A phenylalanine on one of the target's helices is the landmark of this site. Its broad, nonpolar ring lies next to an aspartate, so a binder meets grease and charge side by side. The target is subunit delta of bacterial ATP synthase F1, and the binder is a helical minibinder of 75 residues.

Target sequence: MSSATVNDFFQAITSSGASKDDLNIIYDSVKKFSEATSKNKNIKVFLSNDIYPAESKLDVIKDVVGEKQQAINFFKTIIDFGILNDLISSSEFFLKKIRSILSKVKVKVVVSSLTQRKEEIVRKGLEEVWGSDLEIDFFIDKEIIGGVILQVEDKFFDGSISGKLKKINNII

Starting binder sequence: DDDDDDDDDDDEDDRKFLKEFMTLYIKVNFLGGSSKLRKKYLKQLEKFLDRNDDRDNSREFRLAIKIFKRLIASM

The predicted pose of the binder on its target:
């Protein structure tokens, strides 16, 4: 017996004619949802447990993602079709699919220390390389040996991969 | 053997059914807009379920019927 997956639901949303505004709201909400379930084991355990009623799960989700009607409708539908657990485990796959439609590029930046000046330098350098609408998330890892580590979607880059990336790494 | 592959086709057919149901459900519940447009999509959803009533042993069909009944009760 097959069951619904996050990919099946993504295809259904696009086939239904969801607007880019709707997709942006869904994207932001799923990003917040994914961050909360990754960082808070109690939220993840509660939402994963089929014993709890859908209304109780929606209340927790509203606290995490906000109360925009499109977001509430999305998560209610996810719960109704029984794919909330698949969303918890596969949220990055879902986000990647929506980013593709919205022409967003996700960049994770890992640095040993972060200041506002370093952030501005890295953002400017990344805009020179990709020139597109960027979603940039900064992470601090004091264990790296200076410089910067970049992950653009699923690909990792260090300062030695390209001239423009090396330029960013050398400034930091 | 090749003769035993029919079970895989049934799983794909059930998945296609559920995806079509999801698409119509999303139009009613998520994207419906005006009351008239929402009623139009609801009628399409009902007709979709009616023409698939030979699936009464399917887990996906029973789930779709359960979800549809919940939607009607909430209106």
């Amino acid at each position: 017996m097959s069951s619904a997956t996050v990919n099946d639901f993504f295809q259904a949303i696009t086939s239904s004619g969801a607007s880019k505004d709707d997709l942006n709201i869904i994207y932001d909400s799923v990003k917040k949802f994914s961050e909360a379930t990754s960082k808070n084991k109690n939220i993840k355990v509660f939402l994963s447990n089929d014993i709890y009623p859908a209304e109780s799960k929606l209340d927790v989700i509203k606290d995490v993602v906000g109360e925009k009607q499109q977001a509430i409708n999305f998560f209610k539908t996810i719960i109704d079709f029984g794919i909330l657990n698949d969303l918890i485990s596969s949220s990055e796959f879902f986000l990647k699919k929506i980013r593709s439609i919205l022409s967003k590029v996700k960049v994770k930046v890992v640095v040993s220390s972060l200041t506002q000046r370093k952030e501005e330098i890295v953002r400017k350098g990344l805009e020179e390389v990709w020139g597109s609408d960027l979603e940039i998330d900064f992470f601090i890892d004091k264990e790296i040996i200076g410089g910067v580590i970049l992950q653009v979607e699923d690909k990792f880059f260090d300062g030695s991969i390209s001239g423009k990336l090396k330029k960013i790494n050398n400034i930091i | 053997d090749d003769d035993d592959d029919d079970d895989d086709d049934d799983d794909e057919d059930d998945r296609k059914f559920l995806k079509e149901f999801m698409t119509l459900y999303i139009k009613v519940n998520f994207l419906g807009g005006s009351s008239k447009l929402r009623k139009k999509y609801l009628k399409q959803l009902e007709k979709f379920l009616d023409r698939n009533d030979d699936r009464d042993n399917s887990r996906e069909f029973r789930l779709a019927i359960k979800i549809f009944k919940r939607l009607i009760a909430s209106m």

Every structure here is a prediction, and every verdict on binding is computed from those structures rather than measured.

The landmark is the target's Phe81, and its neighbour is Asp80. At the start, Leu18, Phe21, Met22 and Tyr25 from the binder's first helix gather around that ring, along with Ile67 from its third helix. Farther along the first helix, Ile26 lies against the target's Phe9, Ala12 and Ile13, while Phe30 reaches the target's Ile26 and Phe74. Both chains have an Ile26, so keep track of which is meant. Each candidate is made from the working design, the best so far, and compared with it.

The first candidate, T23I/L63F, is predicted to perform better against the target than the starting design. In the binder's first helix, Thr23 touches the target's Ser15 and Ser16, and isoleucine keeps both while adding Ala12. In the third helix, Leu63 only grazes the target's Asp80 and Phe81, whereas phenylalanine settles against Phe81 and Ser2. The binder's Asn29 also gains hydrogen bonds to the target's Asn73 and Thr77, though its Leu18 leaves Phe81. Both mutations plausibly bury more nonpolar surface, but they arrive together, so neither can take the credit alone. Both enter the working design.

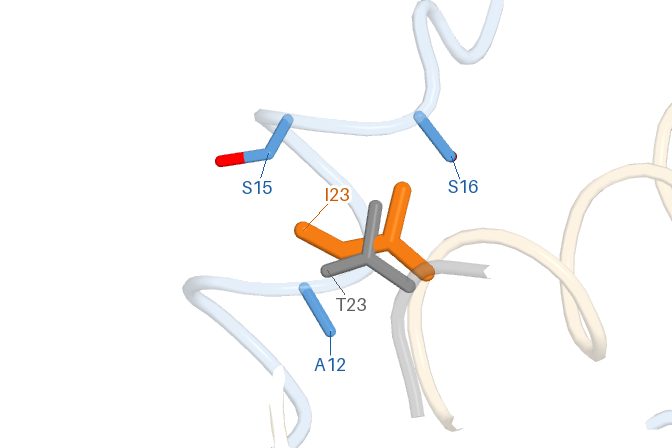
T23I beside the target's Ala12, Ser15 and Ser16, with the old side chain in gray, the new one in orange and target residues in blue. Dashes in these pictures mark polar contacts in a single prediction; only those that persist from model to model count as bonds in the text.

Variant I67Y shows a large loss in predicted affinity. The binder's Ile67 rests against the target's Asp80 and Phe81. Tyrosine stays with Asp80 and hydrogen-bonds to its backbone, but gives up Phe81, and the bond from the binder's Asn29 to the target's Thr77 disappears. A new hydrogen bond seems poor payment for losing a nonpolar fit against the ring. Ile67 stays.

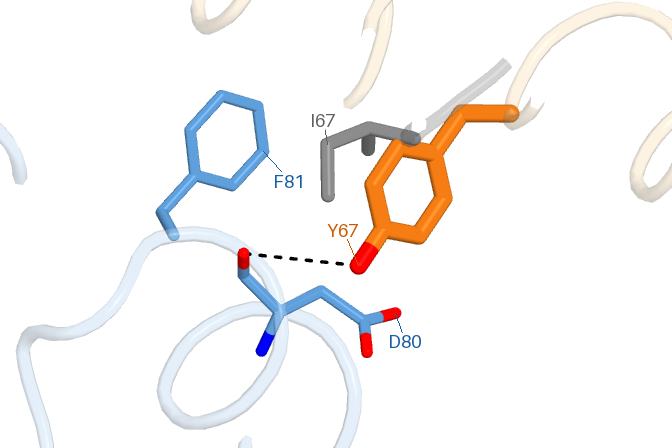
I67Y with the target's Asp80 and Phe81.

With I23R installed, the binder is expected to prove inferior. Arginine still reaches the target's Ser15 and Ser16 but loses Ala12, the contact that isoleucine had added, and the binder's Phe30 loses its backbone hydrogen bond to the target's Gln70. A long, charged side chain probably covers this patch of small, uncharged residues less well than a compact hydrophobic one. The working design keeps Ile23.

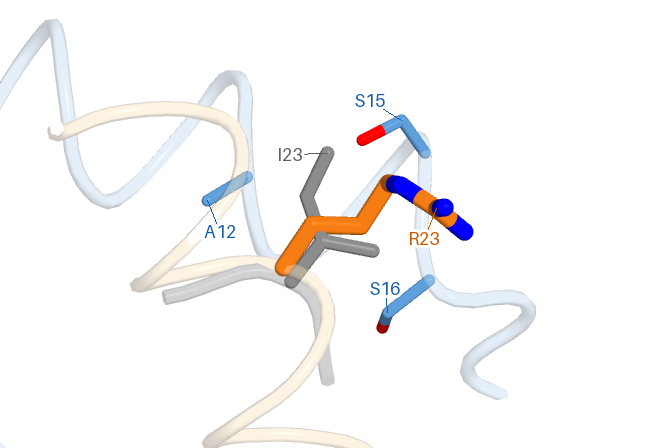
I23R with the target's Ala12, Ser15 and Ser16.

In the model, the K27Q variant performs on par with the working design. The binder's Lys27 leans on the target's Ser16, and glutamine does the same while adding a hydrogen bond to that residue's backbone. Meanwhile the binder's Phe30 sheds some contacts. Either the changes offset each other or neither matters much, and Lys27 is retained.

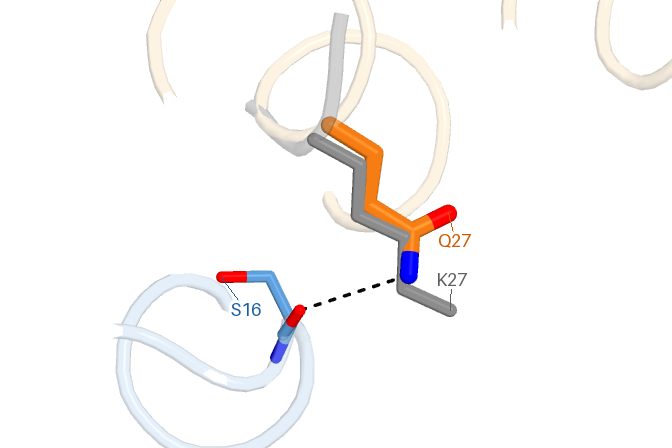
K27Q with the target's Ser16.

For F21Y, the prediction is a loss in affinity. Phenylalanine and tyrosine at this first-helix position both meet the target's Phe81, so the direct contact does not explain the result. The added hydroxyl gains no hydrogen bond to the target and may be costly to shield from water. Farther off, the binder's Phe30 shifts, losing the target's Phe9 and Ile13 and its backbone bond to Gln70. Phe21 remains.

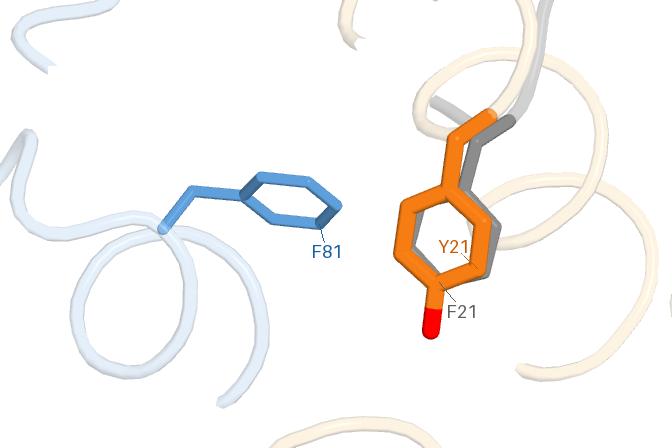
F21Y with the target's Phe81.

With I26M in place, the binder is predicted to be a weaker one. Its Ile26 covers the target's Phe9, Ala12, Ile13 and Ser16. Methionine keeps the nonpolar partners and trades Ser16 for Thr77, while the binder's Phe30 again loses its bond to Gln70. Since both side chains are hydrophobic, shape is the likelier cause: branched isoleucine has less freedom to lose on binding than flexible methionine. The mutation is dropped.

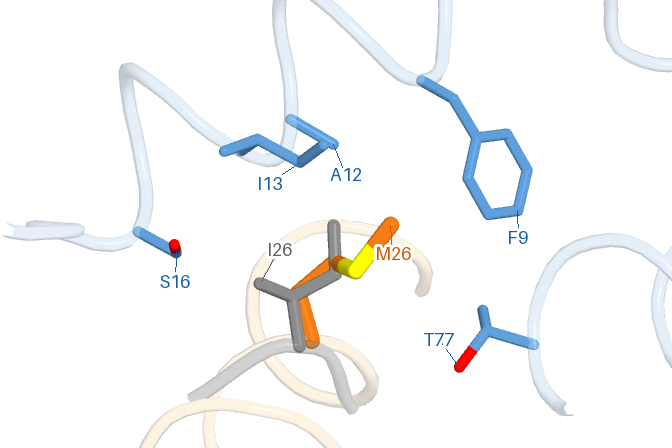
I26M among the target's Phe9, Ala12, Ile13, Ser16 and Thr77.

Against the target, Y25I is computed to do about as well as the working design. The binder's Tyr25 touches the target's Thr77 and Phe81 and hydrogen-bonds to Asp80, whereas isoleucine keeps only Phe81. That so much can go with no clear penalty suggests that nonpolar contact with the ring is the main job here. With nothing gained, Tyr25 stays.

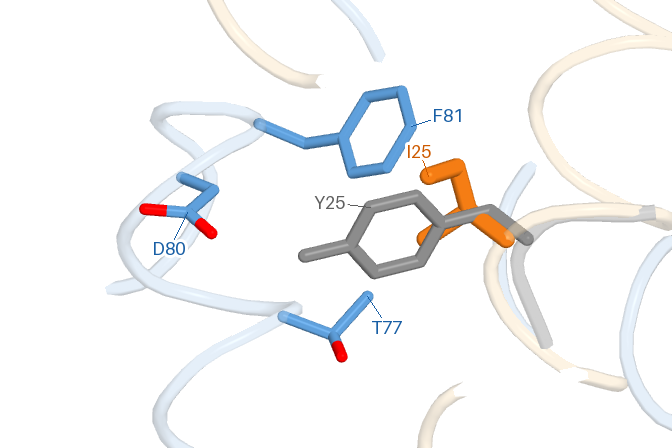
Y25I with the target's Thr77, Asp80 and Phe81.

Variant F30I brings a gain in predicted affinity. Toward the end of the binder's first helix, Phe30 spreads across the target's Phe9, Ile13, Ile26, Asn73, Phe74 and Thr77. Isoleucine keeps Phe9, Phe74 and Thr77, as well as the backbone hydrogen bond to Gln70, and lets the rest go. The improvement therefore cannot be read from the extent of contact. The ring's partners have shifted from one candidate to the next, which may mean that it fits awkwardly and that a smaller side chain seats more easily. Ile30 joins the working design.

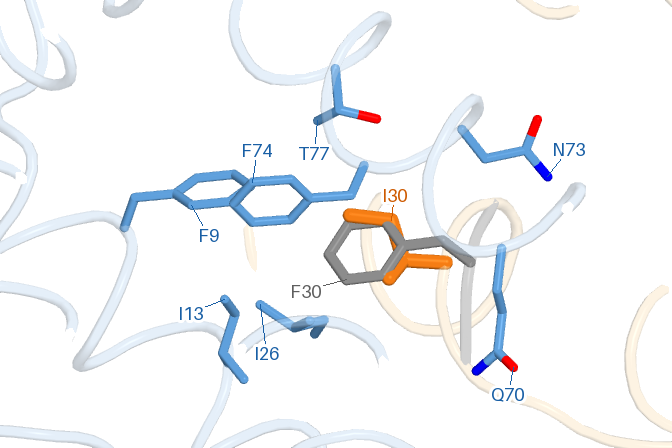
F30I among the target's Phe9, Ile13, Ile26, Gln70, Asn73, Phe74 and Thr77.

With I67L installed, the model expects a superior binder. Leucine touches the target's Asp80 and Phe81 just as isoleucine does, so the visible changes lie elsewhere. The binder's Tyr25 now lies against Asp80 and hydrogen-bonds to it, while its Ile26 leaves Ser16, its Asn29 loses the bond to Thr77 and its Ile30 leaves Phe9. Leucine branches farther from the backbone and suits a helix better, which may ease the fit. Together with the tyrosine result, this suggests that position 67 wants a medium aliphatic side chain that stays on Phe81. Leu67 is carried forward.

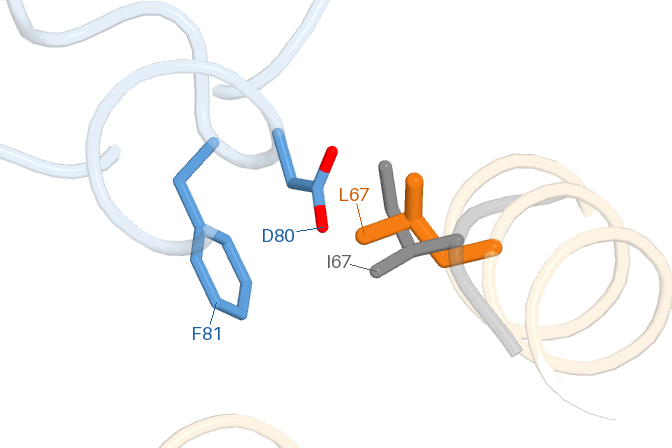
I67L with the target's Asp80 and Phe81.

The D6E variant is predicted to perform on par with the working design. Position 6 lies in the binder's acidic N-terminal tail, where neither aspartate nor glutamate makes lasting contact with the target. The mutation only lengthens a side chain of the same charge, and it is not kept.

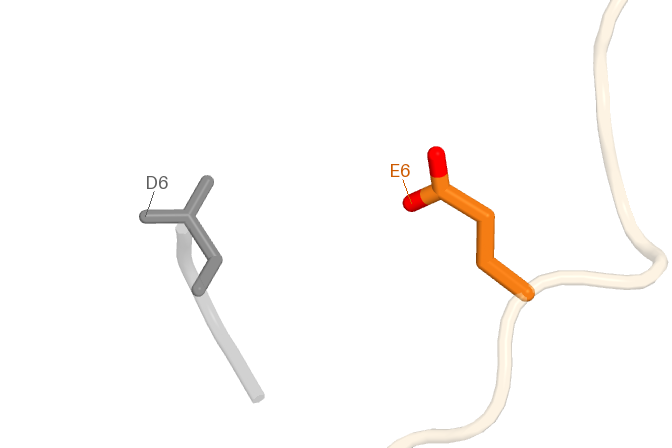
D6E, with the old binder laid onto the new pose and no target residue near enough to draw.

D10N gives essentially no change in computed affinity. It removes a negative charge early in the binder's first helix, but both side chains stay clear of the target. That charge appears to matter little, and Asp10 remains.

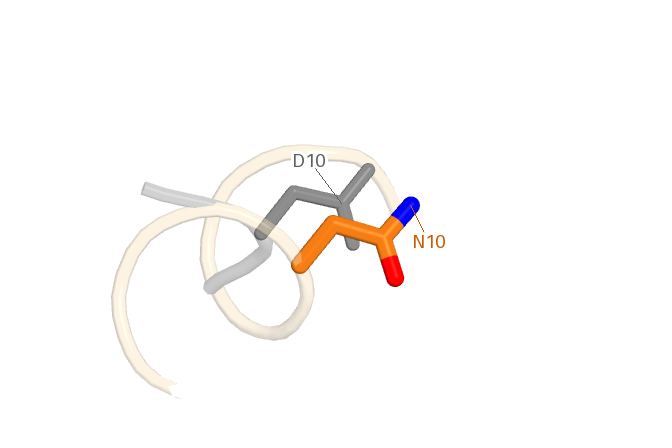
D10N, with no target residue close enough to appear.

With D53K installed, the binder is expected to be equivalent. This reverses a charge in a binder loop that does not engage the target before or after. The binder's Phe63 loses touch with the target's Met1, at no evident cost. The working design keeps Asp53.

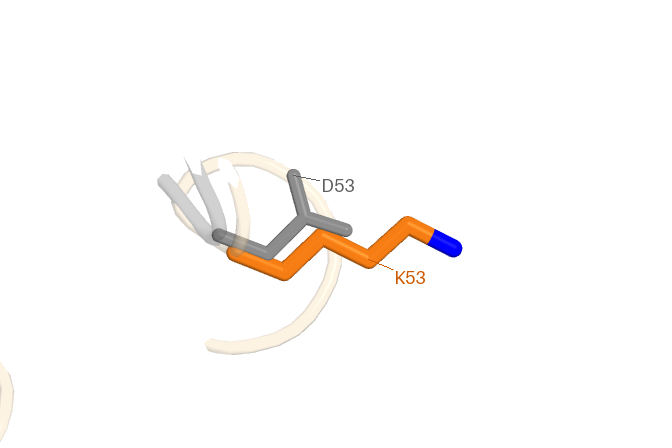
D53K, with no target residue within drawing range.

Against the target, R59S is modelled as a match for the working design. Arg59, in the binder's third helix, touched the target's Met1 in the starting complex but no longer holds it reliably, and serine makes no stable contact either. There seems to be little to lose by shortening it, and Arg59 stays.

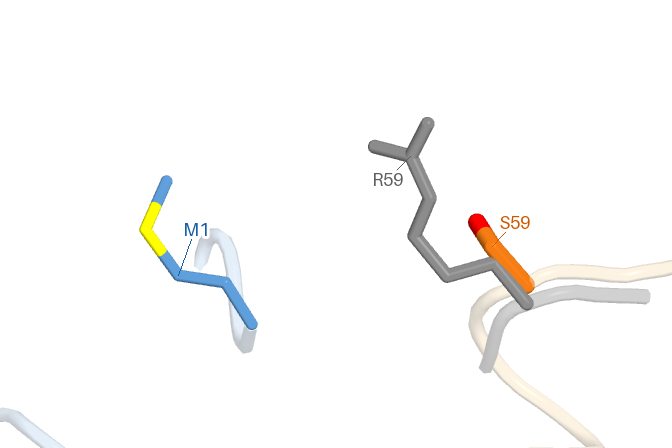
R59S with the target's Met1.

Variant R15K leaves predicted affinity about where it was. Arg15, in the binder's first helix, forms a salt bridge with the target's Asp8. Lysine keeps the charge but makes no persistent contact, and Phe63 again slips off the target's Met1. The bridge apparently adds little, as is common where water competes for charged groups. Arg15 is retained.

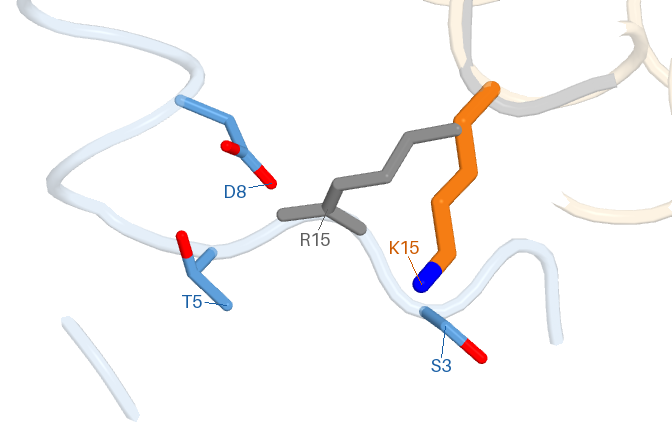
R15K with the target's Ser3, Thr5 and Asp8.

With D3E/K19Q, the prediction is an equivalent binder. Position 3, in the binder's tail, stays away from the target as either acid. In the first helix, Lys19 only brushes the target's Asp8, and glutamine brushes Gln11 instead, while the binder's Arg59 regains Met1. These look like changes at the fringe of the interface, and neither mutation is adopted.

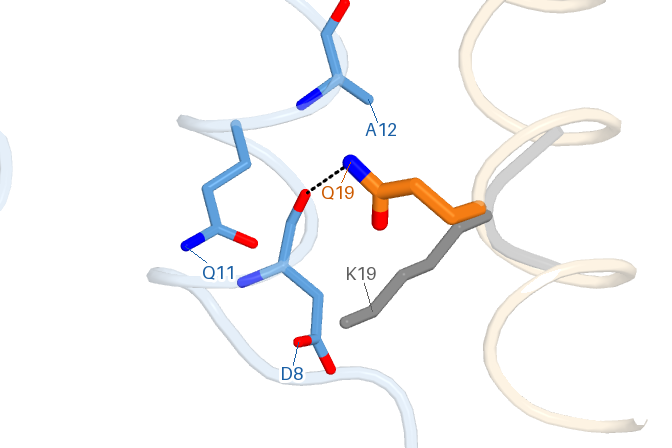
K19Q with the target's Asp8, Gln11 and Ala12.

The M22F variant is predicted to perform far worse than the working design. From the binder's first helix, Met22 reaches the target's Ala4, Asp8, Phe9 and Phe81, linking separate stretches of the target chain. Phenylalanine keeps Ala4 and Phe81 but loses Asp8 and Phe9, and the binder's Tyr25 parts from Asp80. Small gains elsewhere do not compensate. A slender, flexible chain can probably thread between the target's rings in a way that another rigid ring cannot. Met22 stays.

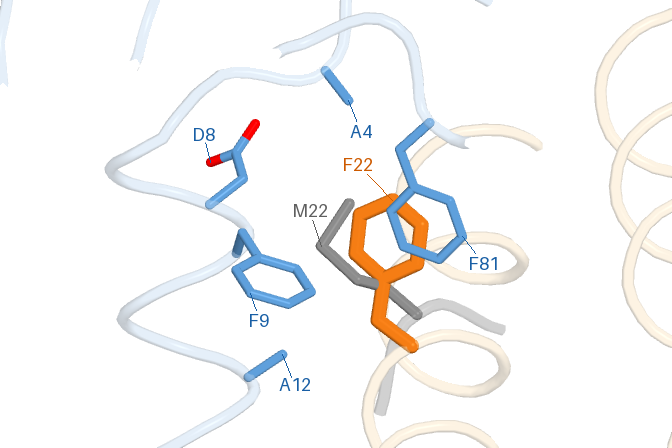
M22F among the target's Ala4, Asp8, Phe9, Ala12 and Phe81.

The best design overall is T23I/L63F/F30I/I67L. It is predicted to bind far better than the starting design, and its interface is modelled with confidence.

Final binder sequence: DDDDDDDDDDDEDDRKFLKEFMILYIKVNILGGSSKLRKKYLKQLEKFLDRNDDRDNSREFRFAIKLFKRLIASM

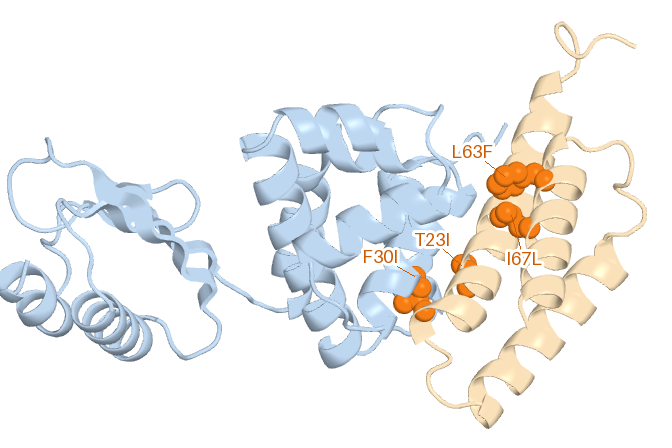
The whole final complex, with the target in pale blue, the binder in pale orange and the side chains that differ from the start as orange spheres.

For this target, the predictions favor a well-fitted nonpolar surface, supplied mostly by the binder's first helix with support from its third. Around the target's Phe81, they favor phenylalanine at binder position 21, flexible methionine at 22, leucine at 67 and either tyrosine or isoleucine at 25. Phenylalanine at 63 fits there too, although its benefit is only seen together with Ile23. Along the rest of the site they favor compact, branched side chains: isoleucine at 23 over the target's Ala12, at 26 against Phe9 and Ile13, and at 30 against Phe74 and Thr77.

The predictions argue most strongly against phenylalanine at 22 and tyrosine at 67, and also against tyrosine at 21, arginine at 23 and methionine at 26. They are largely indifferent to the tail and loop mutations tried, to the salt bridge with the target's Asp8 and to an extra hydrogen bond at its Ser16. What they chiefly reward is a hydrophobic side chain of the right shape for each position, which is not always the largest.